Designing a minibinder for a NifU N-terminal domain

The surface this binder covers combines helices and loops, with nonpolar side chains lying among acidic residues and arginines. It belongs to the NIF system FeS cluster assembly NifU N-terminal domain-containing protein from Candidatus Peregrinibacteria.

Target sequence: MDLYAEHILEHHRHPRQKSPIANRTIEHTENNPACGDAITLELKIVKEMITDCGWGGSGCALSQAGISMLVEKLKQMPIEDAISLSPEDMRALLGVPLTTRRLQCAFLPLLTLRNVIRKWKGKPLQTWAELFEEDLA

Starting binder, 86 residues: NRYFNRLRRRLFRRLLRQIRRLIRRRLRQGASPNAIMDEVWDLIRDFIEEMRRRTAMTPAERAEVYDDVFDALDFAVRLIRRLLAQ

Here is the predicted structure of the unmutated complex.
Amino acid sequence: MDLYAEHILEHHRHPRQKSPIANRTIEHTENNPACGDAITLELKIVKEMITDCGWGGSGCALSQAGISMLVEKLKQMPIEDAISLSPEDMRALLGVPLTTRRLQCAFLPLLTLRNVIRKWKGKPLQTWAELFEEDLA
Amino acid sequence: NRYFNRLRRRLFRRLLRQIRRLIRRRLRQGASPNAIMDEVWDLIRDFIEEMRRRTAMTPAERAEVYDDVFDALDFAVRLIRRLLAQ
Repeated sequence: MDLYAEHILEHHRHPRQKSPIANRTIEHTENNPACGDAITLELKIVKEMITDCGWGGSGCALSQAGISMLVEKLKQMPIEDAISLSPEDMRALLGVPLTTRRLQCAFLPLLTLRNVIRKWKGKPLQTWAELFEEDLA
Repeated sequence: NRYFNRLRRRLFRRLLRQIRRLIRRRLRQGASPNAIMDEVWDLIRDFIEEMRRRTAMTPAERAEVYDDVFDALDFAVRLIRRLLAQ
């Protein structure tokens, strides 16, 4: 418990890659419908690999720490591995128990990632409802 | 449980008062937002530890305490931002 709380604080205070990137391939902004906060994620994609990423936007402490943790995993990750990250993976990354009130904050980074990749592939975006159904499965 | 809820509300109210006083004082002293957030986190850690010391918590109750942690962090960030904008 205390270790995961320290990890969230550390990412909140020292967000990784919170800036635009040069020569981005694609970007997407996802909104948290519960509060109106939004995260923009930019990817540089070369040969089906994420070679760089950056992000910005506003949000609660949980979503800000969450996207900071997520982007650390993304550098040099194959696109197919990135789009395969699951709600269970996101829960494990955050490490703290979540009330239902927090699920949109917790999953905003994951939905943003999935939708920037779907946009890059030319596929329909995933909805919040679809993501929550996947978390329950 | 009734004891958990009363304790949590009382300790959380105290935490928010401590954070407000800390932020106002440290901004007057010229401390950076990052330095202030380190001190805010110490107050939040004390809140978590006091909750753990005074009550055994179910997983659902621990999740509620983490809601308080996120609310306190958000409160601190918003207060610093508001006061710097004045």

The binder's helix 2 lies against target A5, E6, L9 and R13. Its helix 3 reaches target I8, C60 to L62, and the stretch from V96 to R102. All structures and binding effects described here are computed predictions, not measurements. Each mutant alters the binder and is compared with the baseline, the best design so far.

1. What does Y66H+D67E do on helix 3? Prediction: The mutant ranks far worse. Histidine stays against target P97 but loses tyrosine's contacts with target A5 and V96 and its hydrogen bond to the M1 backbone. The longer E67 keeps the salt bridges to target R101 and R102, so charge alone does not explain the drop. Either mutation could be responsible.

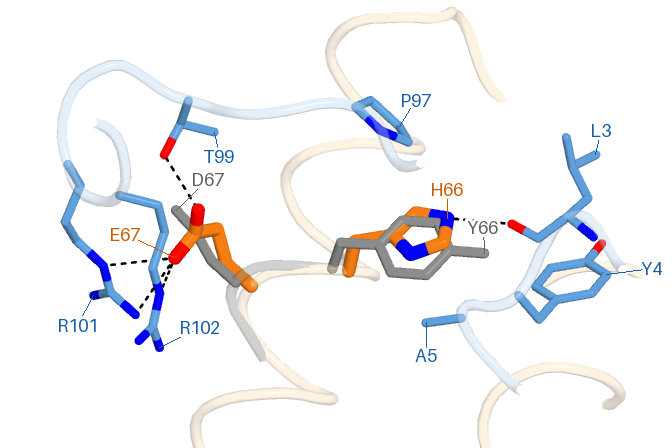
Y66H+D67E near target A5, P97, R101 and R102, with old side chains gray, new ones orange and target residues blue. These views use one predicted model apiece and draw its polar contacts as dashes; the text follows the consensus of the predictions, so the two can differ.

2. How does R45L+F70M compare? Prediction: It ranks worse. Leucine cannot keep the salt bridge to target E6, and the binder adopts a different pose. Where F70 rested against target I8, L62, V96 and R102, methionine meets L9, H12 and A61. Both the charge pair and the rigid ring may help position the binder.

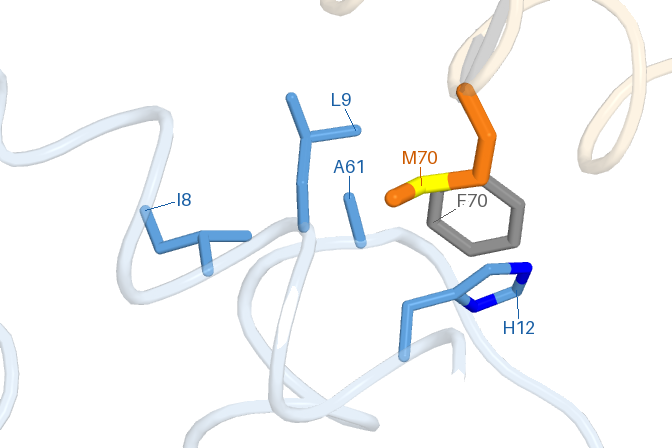
F70M near target I8, L9, H12 and A61, with the baseline overlaid on the mutant's pose.

3. What follows from E49W+D74E? Prediction: A worse ranking. On helix 2, tryptophan removes a negative charge near target D2 but finds no lasting partner. On helix 3, glutamate forms a salt bridge with target R102, giving up aspartate's contact with target C60 and hydrogen bond to the A61 backbone. Binder L73 also leaves target A61. The shorter acid may fit this spot better.

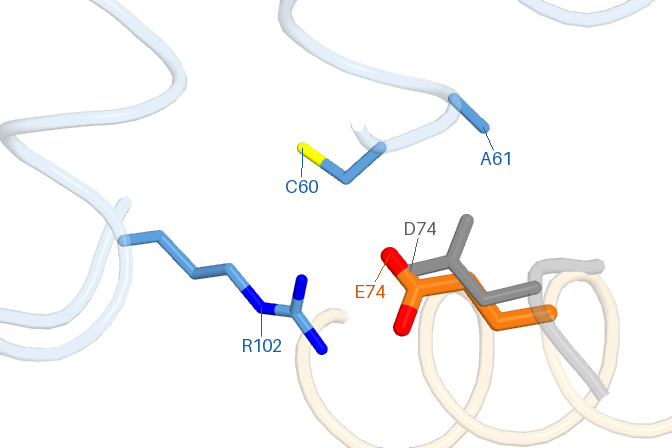
D74E beside target C60, A61 and R102.

4. How does D38E+P59L+D67L fare? Prediction: It ranks far worse, and the binder cannot be placed reliably. In the baseline, binder D38 pairs with target R13, P59 grazes target P97, and D67 bonds with target T99, R101 and R102. Leucine lacks the charge and polarity of D67, a plausible cause that these combined mutations cannot isolate.

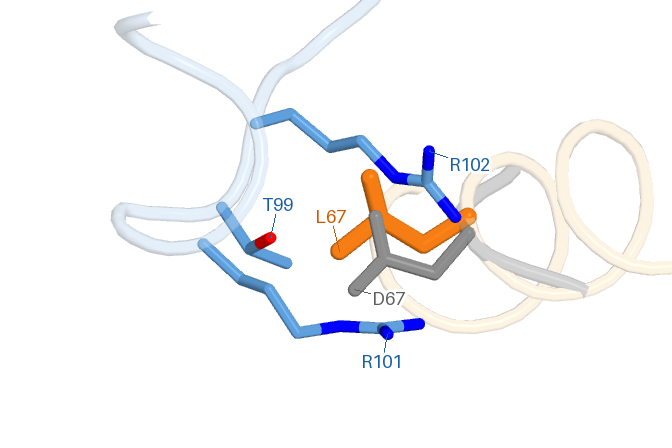
D67L overlaid on the baseline pose, near target T99, R101 and R102.

5. Where does R45N+F70W+V77H land? Prediction: This mutant ranks worse. Tryptophan reaches the same target residues as phenylalanine, and histidine only brushes target H12, as valine did. The clearest loss is the salt bridge from binder R45 to target E6, although the larger ring at 70 might also fit less comfortably.

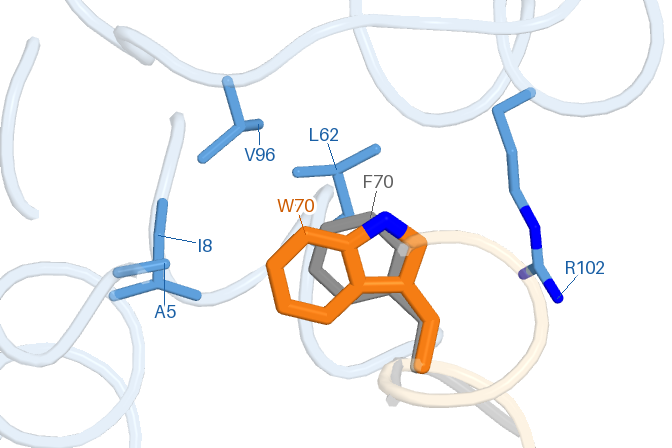
F70W among target I8, L62, V96 and R102.

6. What is the effect of W41M+R45M+D67E? Prediction: The ranking is far worse, with no dependable pose to inspect. The methionines remove the helix 2 groups that held target E6 through a hydrogen bond and a salt bridge, while the acid facing target R101 and R102 grows longer. Disturbing both helices together may be too much.

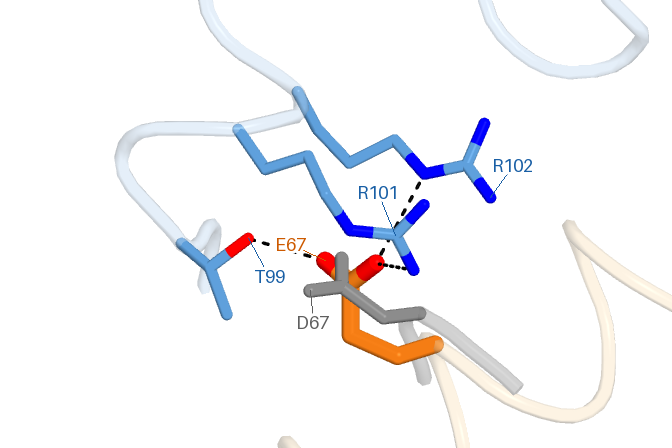
D67E with target T99, R101 and R102.

7. What about W41V+A63L+Y66I? Prediction: It ranks about the same, and the baseline stays. Valine loses the hydrogen bond to target E6 but touches L9 and R13. Leucine remains against target P97 and T99, while isoleucine only skims P97 and the target's N-terminal segment. Aromatic rings at binder positions 41 and 66 seem dispensable in this combination, perhaps helped by a new salt bridge from binder D74 to target R102.

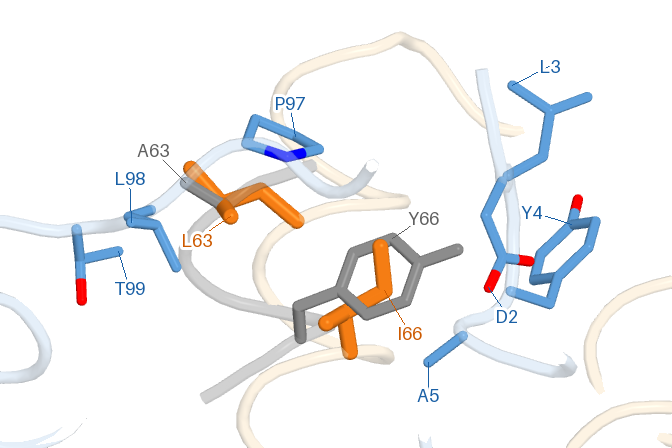
A63L+Y66I near target Y4, A5, P97 and T99.

8. How does W41F+D67N+F70Y rank? Prediction: Worse than the baseline. Phenylalanine at 41 meets target L9 and R13. Asparagine preserves hydrogen bonds to target T99 and R102 but, being neutral, loses the salt bridges. Tyrosine at 70 loses target I8 and V96, suggesting that its hydroxyl suits this nonpolar patch poorly.

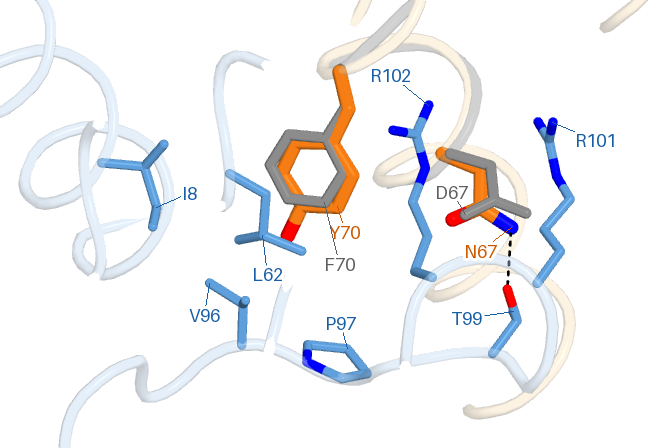
D67N+F70Y near target I8, L62, T99, R101 and R102.

9. What happens with F70R+D74E? Prediction: The pair ranks far worse, leaving the binder's placement uncertain. Arginine brings a positive charge to a position that faced target I8, L62, V96 and the already positive R102, a likely mismatch. D74E, also present in mutant 3, may add to the cost.

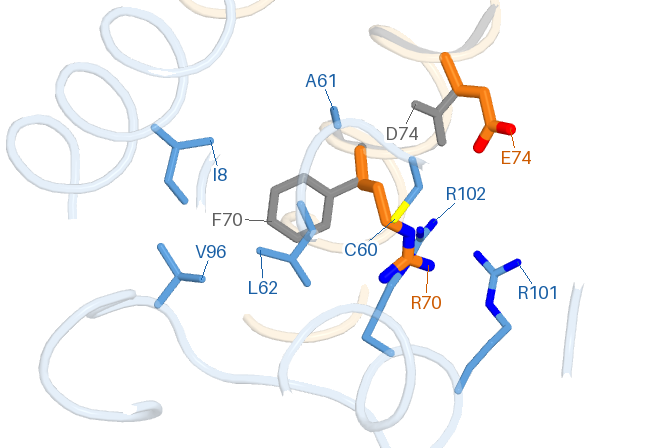
F70R+D74E overlaid on the baseline pose, near target I8, C60, A61, L62 and R102.

10. What does R45G+E64Q bring? Prediction: A far worse ranking, without a trustworthy pose. Binder E64 had only a glancing contact with target T99, so suspicion falls on R45G. Glycine removes the salt bridge to target E6, and its flexibility may destabilize helix 2.

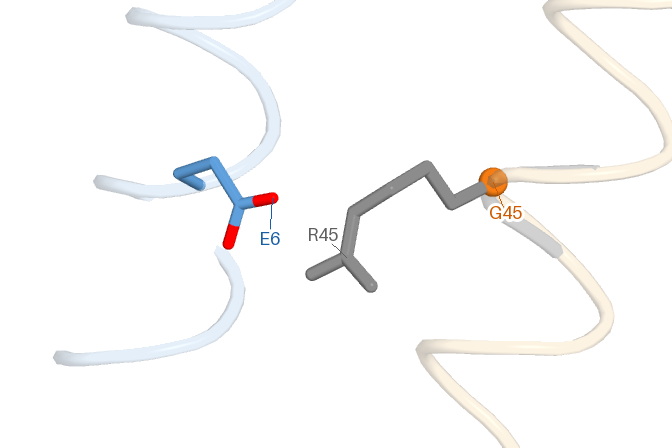
R45G overlaid on the baseline pose, beside target E6.

11. How does R52A+E64M+Y66L compare? Prediction: It ranks about level and is not carried forward. Binder positions 52 and 64 have little contact before or after. Leucine loses the hydrogen bond to the target M1 backbone but still covers V96 and P97 and adds Y4, so an aliphatic side chain appears adequate here.

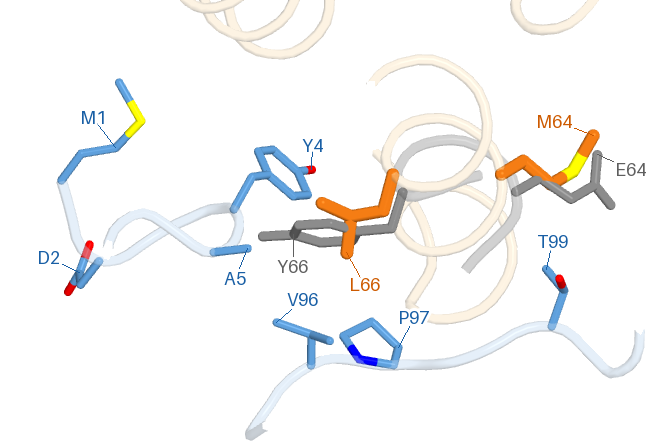
E64M+Y66L near target Y4, V96, P97 and T99.

12. What comes of Y66R+D67S? Prediction: The mutant ranks worse, and its pose shifts. Arginine retains target A5 and V96 but loses P97. Serine hydrogen-bonds to target R102, yet gives up T99 and the salt bridges, which probably contributes to the decline.

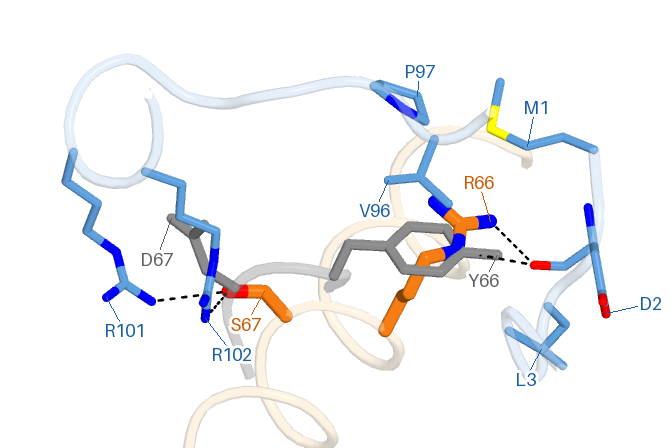
Y66R+D67S near target V96, P97, R101 and R102.

13. Where does E64A+Y66F+D67S stand? Prediction: It ranks worse. Position 64 stays peripheral, and phenylalanine preserves tyrosine's contacts with target A5, V96 and P97, though not its hydrogen bond. Serine hydrogen-bonds to target R101 and R102. Together with mutants 8 and 12, this suggests that neutral polar groups cannot replace the charge of binder D67.

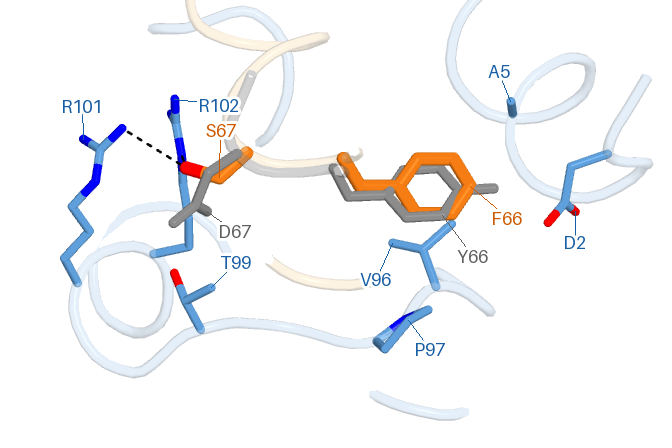
Y66F+D67S near target A5, V96, P97, R101 and R102.

14. How does P59R+D68N fare? Prediction: It ranks better, and both mutations enter the baseline. On helix 3, arginine rests against target P97, which proline had only grazed. Position 68 has no steady contact in either form. The longer reach of R59 may explain the gain, but an indirect effect of N68 cannot be excluded.

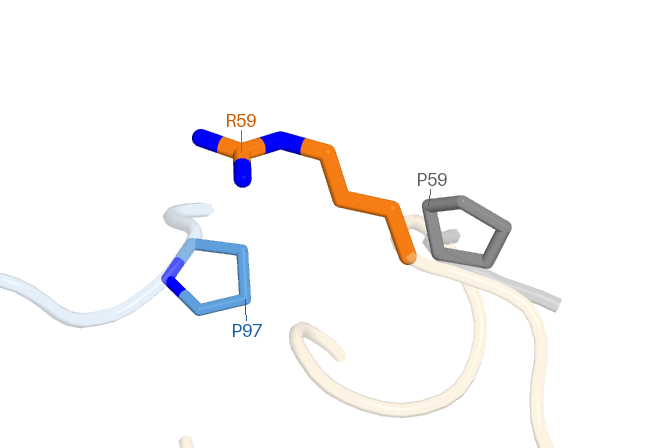
P59R beside target P97.

15. What is the effect of W41Y+R52E+R78K? Prediction: This mutant ranks far better, and all three mutations carry forward. Tyrosine keeps target L9 and trades A5 and E6 for H12 and R13, hydrogen-bonding to H12 and the R13 backbone. Binder R45 gains contact with target L9, and binder L73 with target H12. R52E gives up the baseline's salt bridge to target D2, and position 78 has no steady partner. Tyrosine is thus the likeliest contributor, though it is not isolated. Valine and phenylalanine also reach target L9 and R13, but neither has a hydroxyl for hydrogen bonding.

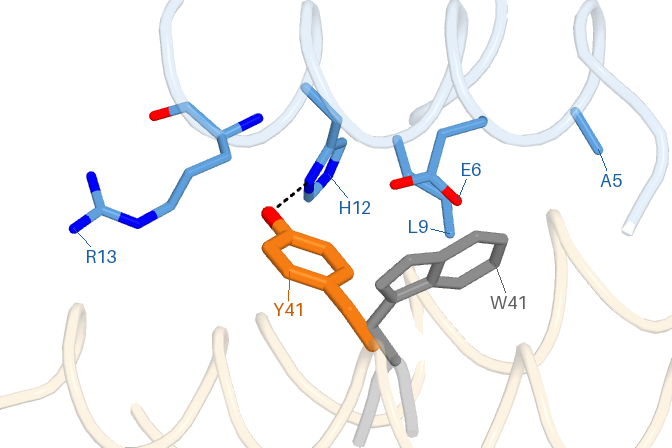
W41Y among target A5, E6, L9, H12 and R13.

16. What happens with E49L+E52Q+F70H? Prediction: It ranks worse. Binder positions 49 and 52 at most brush the target's N-terminus. Histidine keeps target L62 and R102 but loses I8, so a smaller, more polar ring probably fills this patch less well.

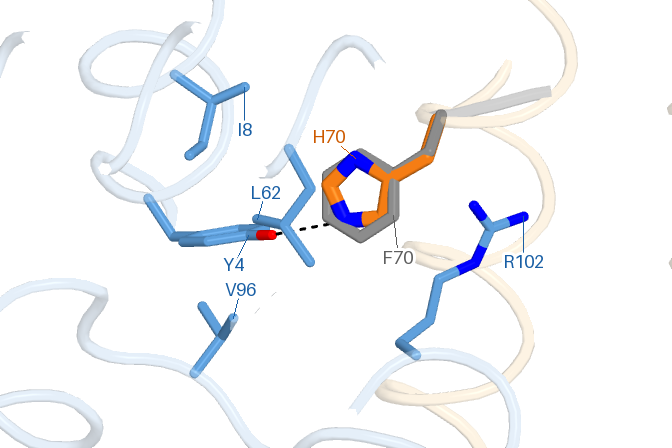
F70H near target I8, L62, V96 and R102.

The best design overall is mutant 15, which carries W41Y+R52E+P59R+D68N+R78K. It ranks far better than the start, and its interface is predicted with confidence.

Final sequence: NRYFNRLRRRLFRRLLRQIRRLIRRRLRQGASPNAIMDEVYDLIRDFIEEMERRTAMTRAERAEVYDNVFDALDFAVKLIRRLLAQ

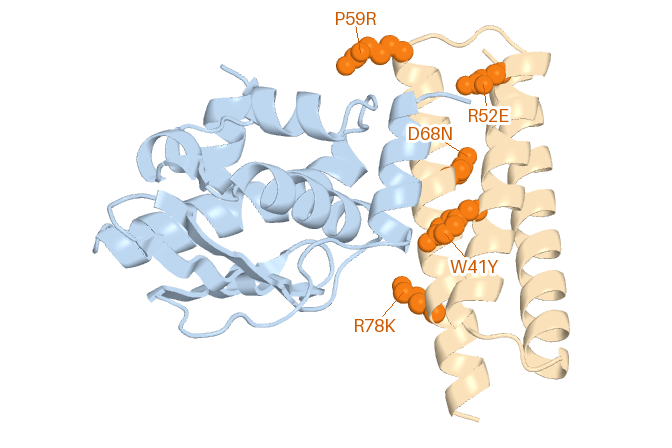
The final complex, with the target pale blue, the binder pale orange and side chains that differ from the start as orange spheres.

On binder helix 2, the predictions favor tyrosine at 41, combining packing and hydrogen bonds around target L9, H12 and R13. Complementary charges flank it, with D38 facing target R13 and R45 facing target E6.

On helix 3, they favor aspartate at 67 for target T99, R101 and R102, supported by binder D71, and phenylalanine at 70 for target I8 and L62. A short acid at 74 suits the target A61 backbone, while arginine at 59 reaches target P97. Binder position 66 appears to accept tyrosine, leucine or isoleucine.

The changes to avoid are neutralizing or lengthening binder D67, lengthening D74, removing R45, and making position 70 polar, flexible or bulkier. Because every mutant combines several mutations, these preferences are inferences from recurring patterns.